Engineer: The target is acyl carrier protein from Cyanidiaceae: MTLITVARSVARLLRLGKQNSFGFCRRDGVAGSRDWSAEAGSGGSIYLDRNQVLERVLNVVRNFEKVDASKVTPDAHFVKDLALDSLDTVELVMAFEDEFAIEIPDAAAEKILSVADAVEYVANNAHAK

The starting minibinder is: PSRERMRRKVRKLLLFIKRFIRRFPEEVRAVLDPRIDRIEYLADENGDYEEAYELARVLFRIVDALLQ

Predicted structure:
Amino acid sequence: MTLITVARSVARLLRLGKQNSFGFCRRDGVAGSRDWSAEAGSGGSIYLDRNQVLERVLNVVRNFEKVDASKVTPDAHFVKDLALDSLDTVELVMAFEDEFAIEIPDAAAEKILSVADAVEYVANNAHAK
Amino acid sequence: PSRERMRRKVRKLLLFIKRFIRRFPEEVRAVLDPRIDRIEYLADENGDYEEAYELARVLFRIVDALLQ
């Protein structure tokens, strides 16, 4: 890949200009989570239950437009198993931010490469809801 | 979804793009910087968050492909 190719790609980006807008409505009516963390002795914490985190992460991934839901497993790698590219993984991380009402720093986002990675990060995040 | 959440998405993509291009020669960055500025303008002053996001996605993929 040459530097001249880079310049041509950027110039072509400018020519694309404005694209269509595409309106979608969503149908999620229920956000009820009545599950709770472990007992106060071990849980005495504000962290989400790991099993609930897993289920919510799986739902977010399955609902991602480019993902084949039948391939989504607790161990699925976004790139290797779900055939997502780098942009898709970043967009997926942003979907996790929306689902759990958190901000994921870019350094942490770069390390979230699988369903398991996402669960680990969210389960250890005290601000996740 | 709120407009602030969409703005955050645009900013997150631009942050990755800016990190990716840090190691590019200045000649390449000089071409890319105005496009980044354009996207920021659309999102921050013009309120065209959908357009800004679509352009950011395109730019991200171009830059990512160049890193390979």
């Amino acid at each position: 890949m040459t530097l001249i190719t880079v310049a041509r790609s950027v110039a072509r980006l400018l020519r694309l200009g404005k694209q269509n807008s595409f309106g979608f409505c969503r149908r999620d009516g229920v956000a009820g989570s009545r599950d709770w963390s472990a007992e106060a002795g071990s849980g005495g914490s504000i962290y989400l239950d790991r099993n609930q985190v897993l289920e919510r992460v799986l739902n977010v991934v399955r609902n991602f437009e480019k993902v084949d839901a039948s391939k989504v497993t607790p161990d699925a790698h976004f790139v290797k198993d779900l055939a997502l590219d780098s942009l898709d993984t970043v967009e997926l991380v942003m979907a996790f931010e929306d689902e759990f009402a958190i901000e994921i720093p870019d350094a942490a986002a770069e390390k979230i490469l699988s369903v398991a990675d996402a669960v680990e990060y969210v389960a250890n995040n005290a601000h996740a809801k | 979804p709120s407009r602030e959440r969409m703005r955050r998405k645009v900013r997150k993509l631009l942050l990755f793009i800016k990190r990716f291009i840090r190691r590019f020669p200045e000649e390449v960055r000089a071409v890319l910087d105005p496009r980044i500025d354009r996207i920021e303008y659309l999102a921050d002053e013009n309120g065209d968050y959908e357009e800004a996001y679509e352009l950011a996605r395109v730019l991200f993929r171009i830059v990512d492909a160049l890193l390979q």

Analyst: All structures and outcomes here are computed predictions, not measurements.

Engineer: Does K12R/L15R push the binder's affinity up or down?

Analyst: Far up, the predictions say, making this the current lead. In binder helix 1, R12 keeps lysine's contacts with target M94, E97 and the I104 backbone, and adds a salt bridge to D106. R15 also pairs with D106, which leucine only rested against. Matching that negative charge plausibly helps, though the pose shifts and neither mutation is isolated.

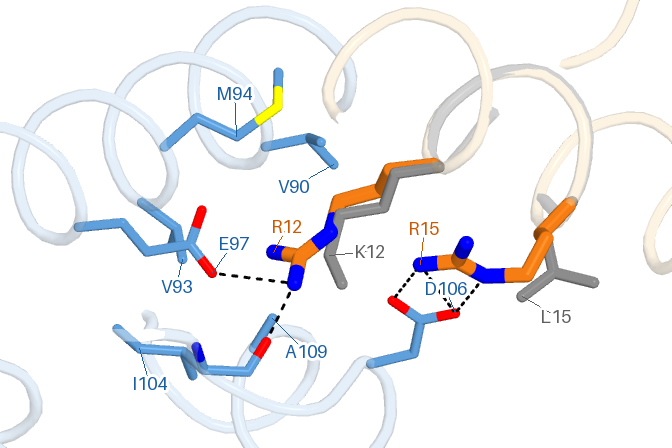
K12R/L15R near target E97 and D106, with old side chains gray and overlaid on the new pose, new ones orange and target residues blue. Each close-up shows one of several predicted models, with close polar atoms joined by dashes; the text counts only contacts that most of the models share.

Engineer: Is K9H/Q68L bad news for binding?

Analyst: Yes, it is predicted to bind worse. Histidine still touches target M94 but loses the lead's salt bridge to D98, probably because it is mostly uncharged. Binder loop position 68 makes no lasting contact either way.

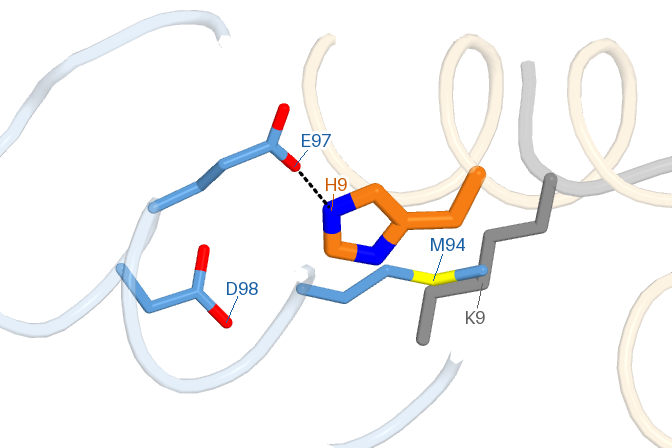
K9H beside target M94, E97 and D98.

Engineer: I need something at least as good as the current lead. Does R15H/R19Y clear that bar?

Analyst: No, its predicted binding falls far short. H15 touches target D106 without a salt bridge, and Y19 gives up the bridge to target E110. Helix 1 seems to need positive charge along this stretch.

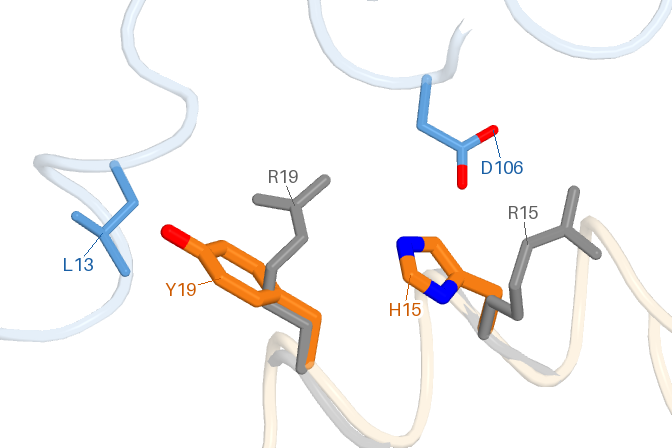
R15H/R19Y with target L13 and D106, the old binder overlaid on the new pose.

Engineer: How does R19Q/A56R compare with the current lead?

Analyst: It probably underperforms by a wide margin. Glutamine removes the charge that pairs with target E110, while a bulky arginine replaces a helix 3 alanine that had no stable contact. No reliable pose emerges, so the cause is uncertain.

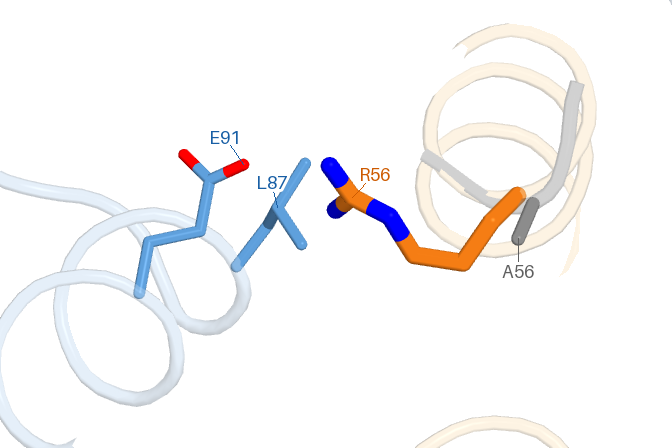
A56R overlaid on the earlier pose, near target L87 and E91.

Engineer: Would K9R/R12F bind less well?

Analyst: Yes, much less well in the prediction. R9 retains the contacts with target M94 and D98. F12 lies against target V90, V93 and M94, but forfeits the bridges to E97 and D106 and the I104 backbone hydrogen bond. Hydrophobic contact apparently cannot replace that polar network.

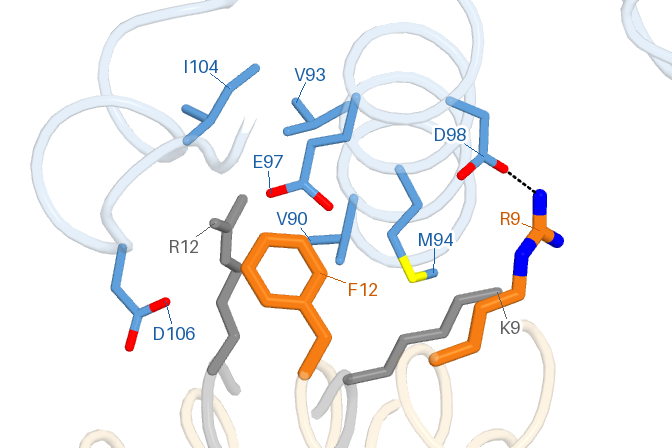
K9R/R12F among target V90, V93, M94, E97 and D98.

Engineer: What is your best estimate for Y53P/L55N: stronger, weaker or unchanged binding?

Analyst: Far weaker, by this estimate. In the lead, Y53 hydrogen-bonds to target E91 and leans on E91 and M94, while binder L55 grazes target L3. The variant cannot be placed reliably; proline lacks the hydroxyl and may distort helix 3.

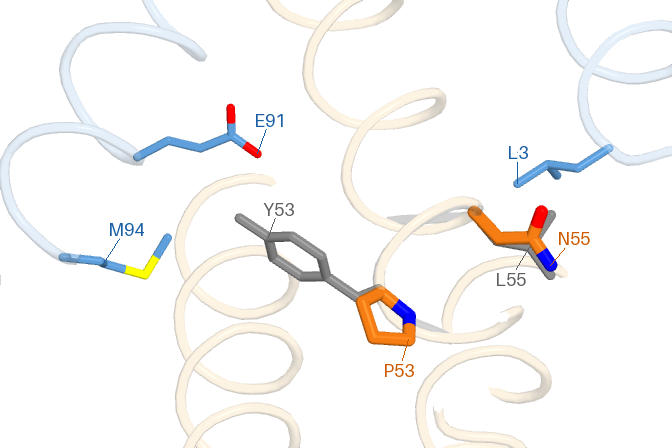
Y53P/L55N overlaid on the earlier pose, near target L3, E91 and M94.

Engineer: Which way does K9R/V28A move affinity?

Analyst: Up, as modelled, and this becomes the current lead. R9 keeps lysine's contacts with target M94 and D98. In helix 2, position 28 moves from target L14 to L13, while binder F24 and E27 gain contacts with target V10 and L13, respectively. The smaller alanine may let this region settle closer, though either mutation could be responsible. K9R's presence here also points to R12F as the problem in round 5.

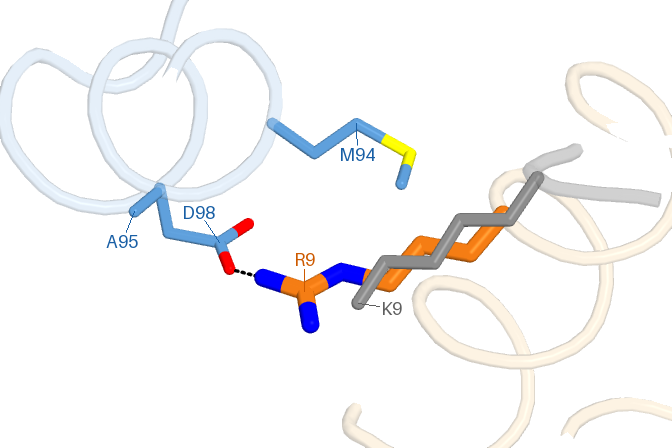
K9R beside target M94, A95 and D98.

Engineer: Does R57W/R61I hurt binding?

Analyst: Yes, the predicted damage is large, with no dependable pose. In the lead, these helix 3 arginines both touch target L87, with R57 bridging to target E91 and R61 to target D85 and D88. Hydrophobic replacements probably leave those acids without partners.

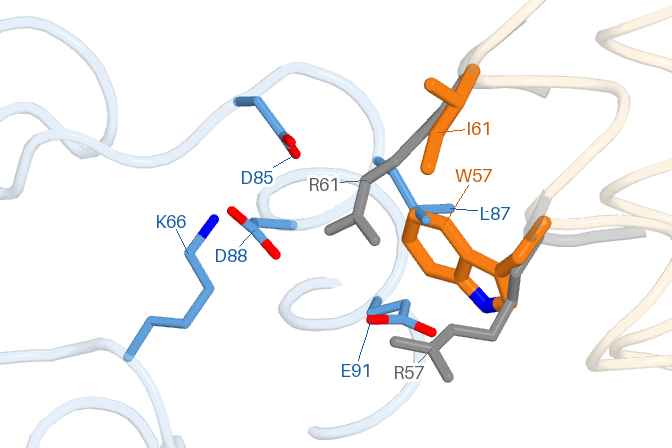
R57W/R61I overlaid on the earlier pose, near target D85, L87, D88 and E91.

Engineer: Is P1S/F16I at least as good as the current lead?

Analyst: Yes, it is predicted to match the lead, which stays. Binder position 1 has no stable contact either way. I16 keeps the contact with target V90 but loses the ring's reach to D106 and E110, and binder D64 loses its hydrogen bond to target S86. Those contacts appear dispensable.

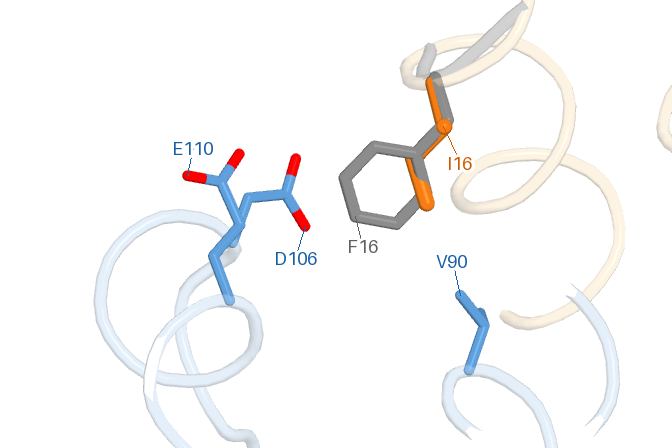
F16I beside target V90, D106 and E110.

Engineer: How do you rate E4M/R19K?

Analyst: It probably matches the lead, and is not carried forward. Binder position 4 stays out of the interface, and K19 preserves the salt bridge to target E110, suggesting that either positive side chain serves.

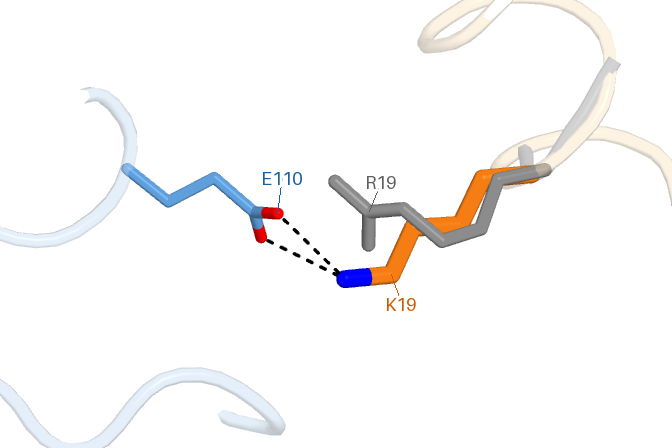
R19K beside target E110.

Engineer: Would F16I/F20K bind less well than the current lead?

Analyst: No, it is expected to bind about as well, so the lead stands. I16 again keeps only target V90, and K20 brushes target S86, where F20 had no lasting contact. Hydrogen bonds from binder R35 to target M1 and binder D64 to target S86 disappear without evident cost.

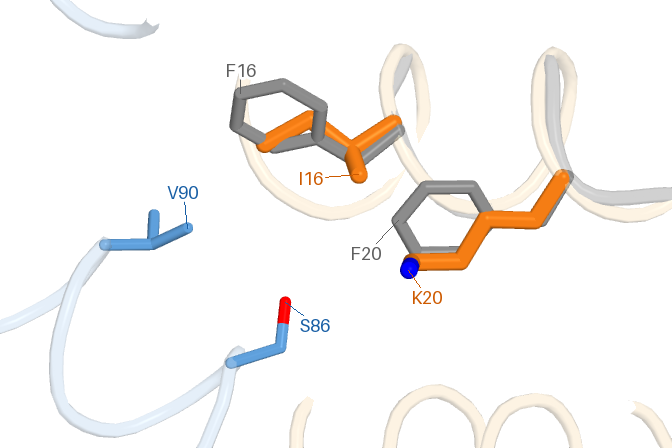
F16I/F20K near target S86 and V90, the old binder overlaid on the new pose.

Engineer: Does L13M/R15A strengthen, weaken or preserve binding?

Analyst: It weakens it greatly, by this estimate. M13 sits against target L87 as leucine did, but A15 only skims target D106, and binder R35 loses its bond to target M1. The missing D106 salt bridge is the likeliest cause, echoing round 3.

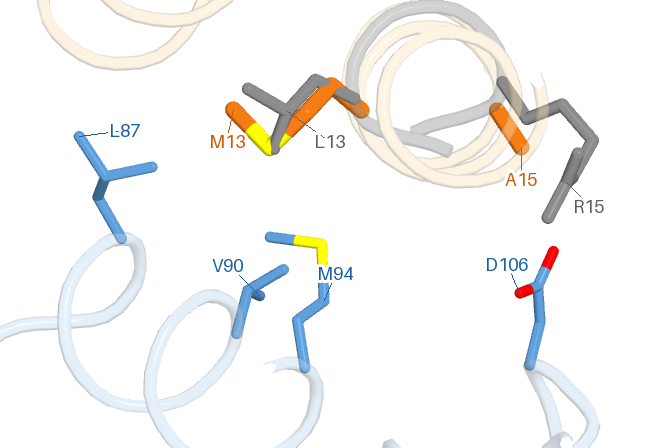
L13M/R15A near target L87, V90, M94 and D106.

Engineer: Does Y53L/L55A raise or lower affinity?

Analyst: It lowers predicted affinity sharply. Leucine cannot make tyrosine's hydrogen bond to target E91, and alanine loses a light touch on target L3. Neither helix 3 position now holds a steady contact, and the smaller side chains might also loosen the binder's own fold.

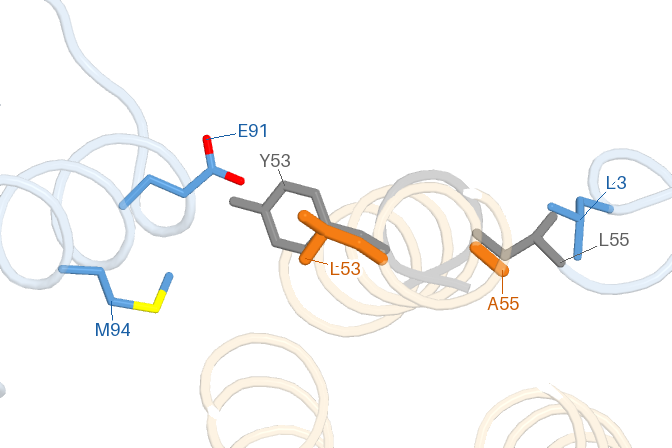
Y53L/L55A near target L3, E91 and M94.

Engineer: Is R5Y/E27Q a setback?

Analyst: Yes, computed binding is worse. R5 forms a salt bridge with target D98, which tyrosine hardly reaches. Q27 keeps glutamate's contact with target L13, so the lost charge pair on helix 1 is the more plausible explanation.

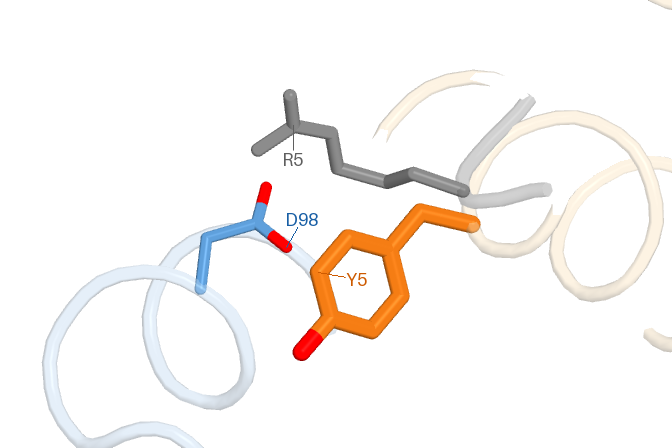
R5Y beside target D98.

Engineer: Does R9M/R35F measure up to the current lead?

Analyst: No, it is predicted to fall far short. M9 touches target V90, E91 and M94 but cannot bridge to D98. In helix 2, F35 keeps target L3 and V6 but loses M1, including the backbone hydrogen bond. Binder R5 and R8 gain contact with target M94, while binder R61 loses its bridge to target D88. The added nonpolar contact seems a poor trade.

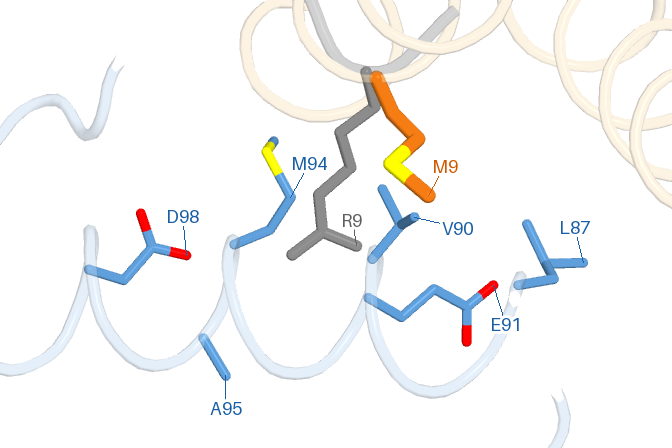
R9M among target V90, E91, M94 and D98.

Engineer: How does P25M/R35G fare against the lead?

Analyst: It probably underperforms badly, and no trustworthy pose emerges. In the lead, loop residue P25 rests on target L14, and binder R35 lies along target M1, L3 and V6. Glycine removes that side chain, and both mutations may make the backbone more flexible.

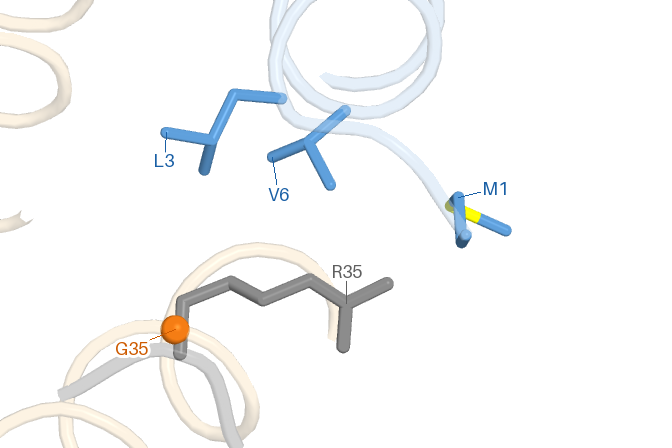
R35G overlaid on the earlier pose, near target M1, L3 and V6.

Engineer: Would V58L/R61V bind less well?

Analyst: Yes, less well in the model. Position 58 still meets target L3. V61 keeps target L87 and removes a positive charge near target K66, but loses the bridges to D85 and D88, which probably outweigh that repulsion. Binder R8 also loses its bridge to target E97.

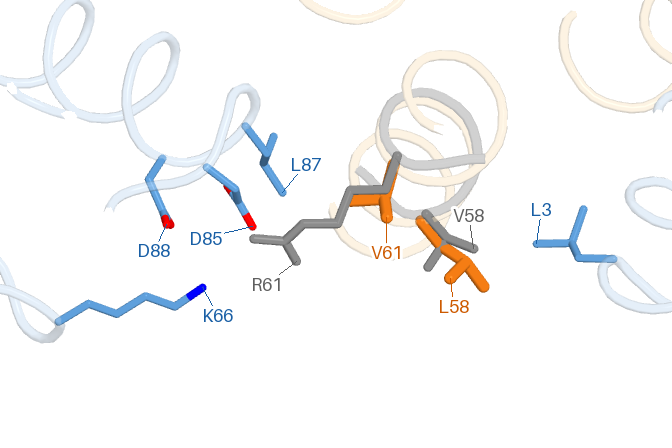
V58L/R61V near target L3, K66, D85, L87 and D88.

Engineer: What is your estimate for R35L/F60M?

Analyst: Much weaker predicted binding, in a shifted pose. L35 trades target M1, L3 and V6 for A11, while M60 keeps target S86 and L87 but loses V90. Binder F24 leaves target V10 and L14, and binder D64 approaches the like-charged target D85. Either mutation could drive this rearrangement.

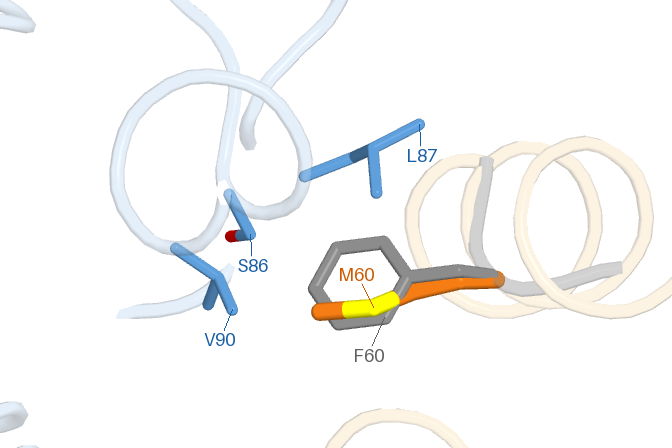
F60M near target S86, L87 and V90, the old binder overlaid on the new pose.

Engineer: Which design is best overall?

Analyst: The round 7 design, carrying K9R/K12R/L15R/V28A, has a confidently modelled interface and is predicted to bind far better than the start: PSRERMRRRVRRLLRFIKRFIRRFPEEARAVLDPRIDRIEYLADENGDYEEAYELARVLFRIVDALLQ

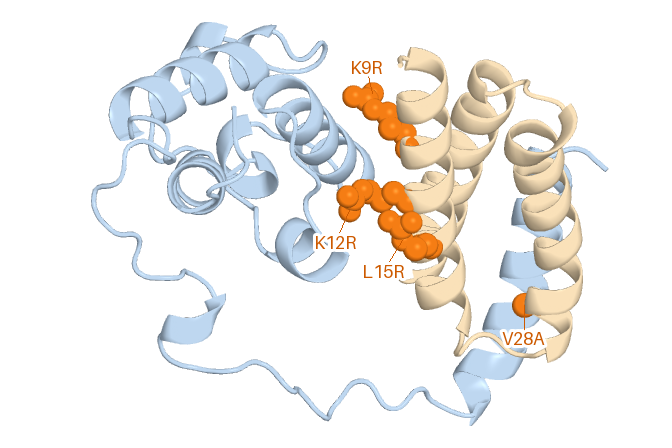
The final complex, with the target pale blue, the binder pale orange and the K9R/K12R/L15R/V28A side chains as orange spheres.

Engineer: What does this target want from a binder?

Analyst: The predictions favor positive side chains facing its acidic surface. On binder helix 1, that means R5 and R9 for target D98, R8 and R12 for E97, R12 and R15 for D106, and arginine or lysine at 19 for E110. On helix 3, they favor Y53 and R57 for target E91, and R61 for D85 and D88.

Hydrophobic binder residues L13, F16 and F60 cover target L87 and V90, with isoleucine tolerated at 16. Binder F24, P25, a small A28 and the long R35 line the target's N-terminal stretch.

Since the mutations come in pairs, individual roles remain inferences. Still, the predictions argue against trading salt bridges for neutral or hydrophobic side chains, replacing Y53 or R35, and putting proline or glycine into the contacting helices.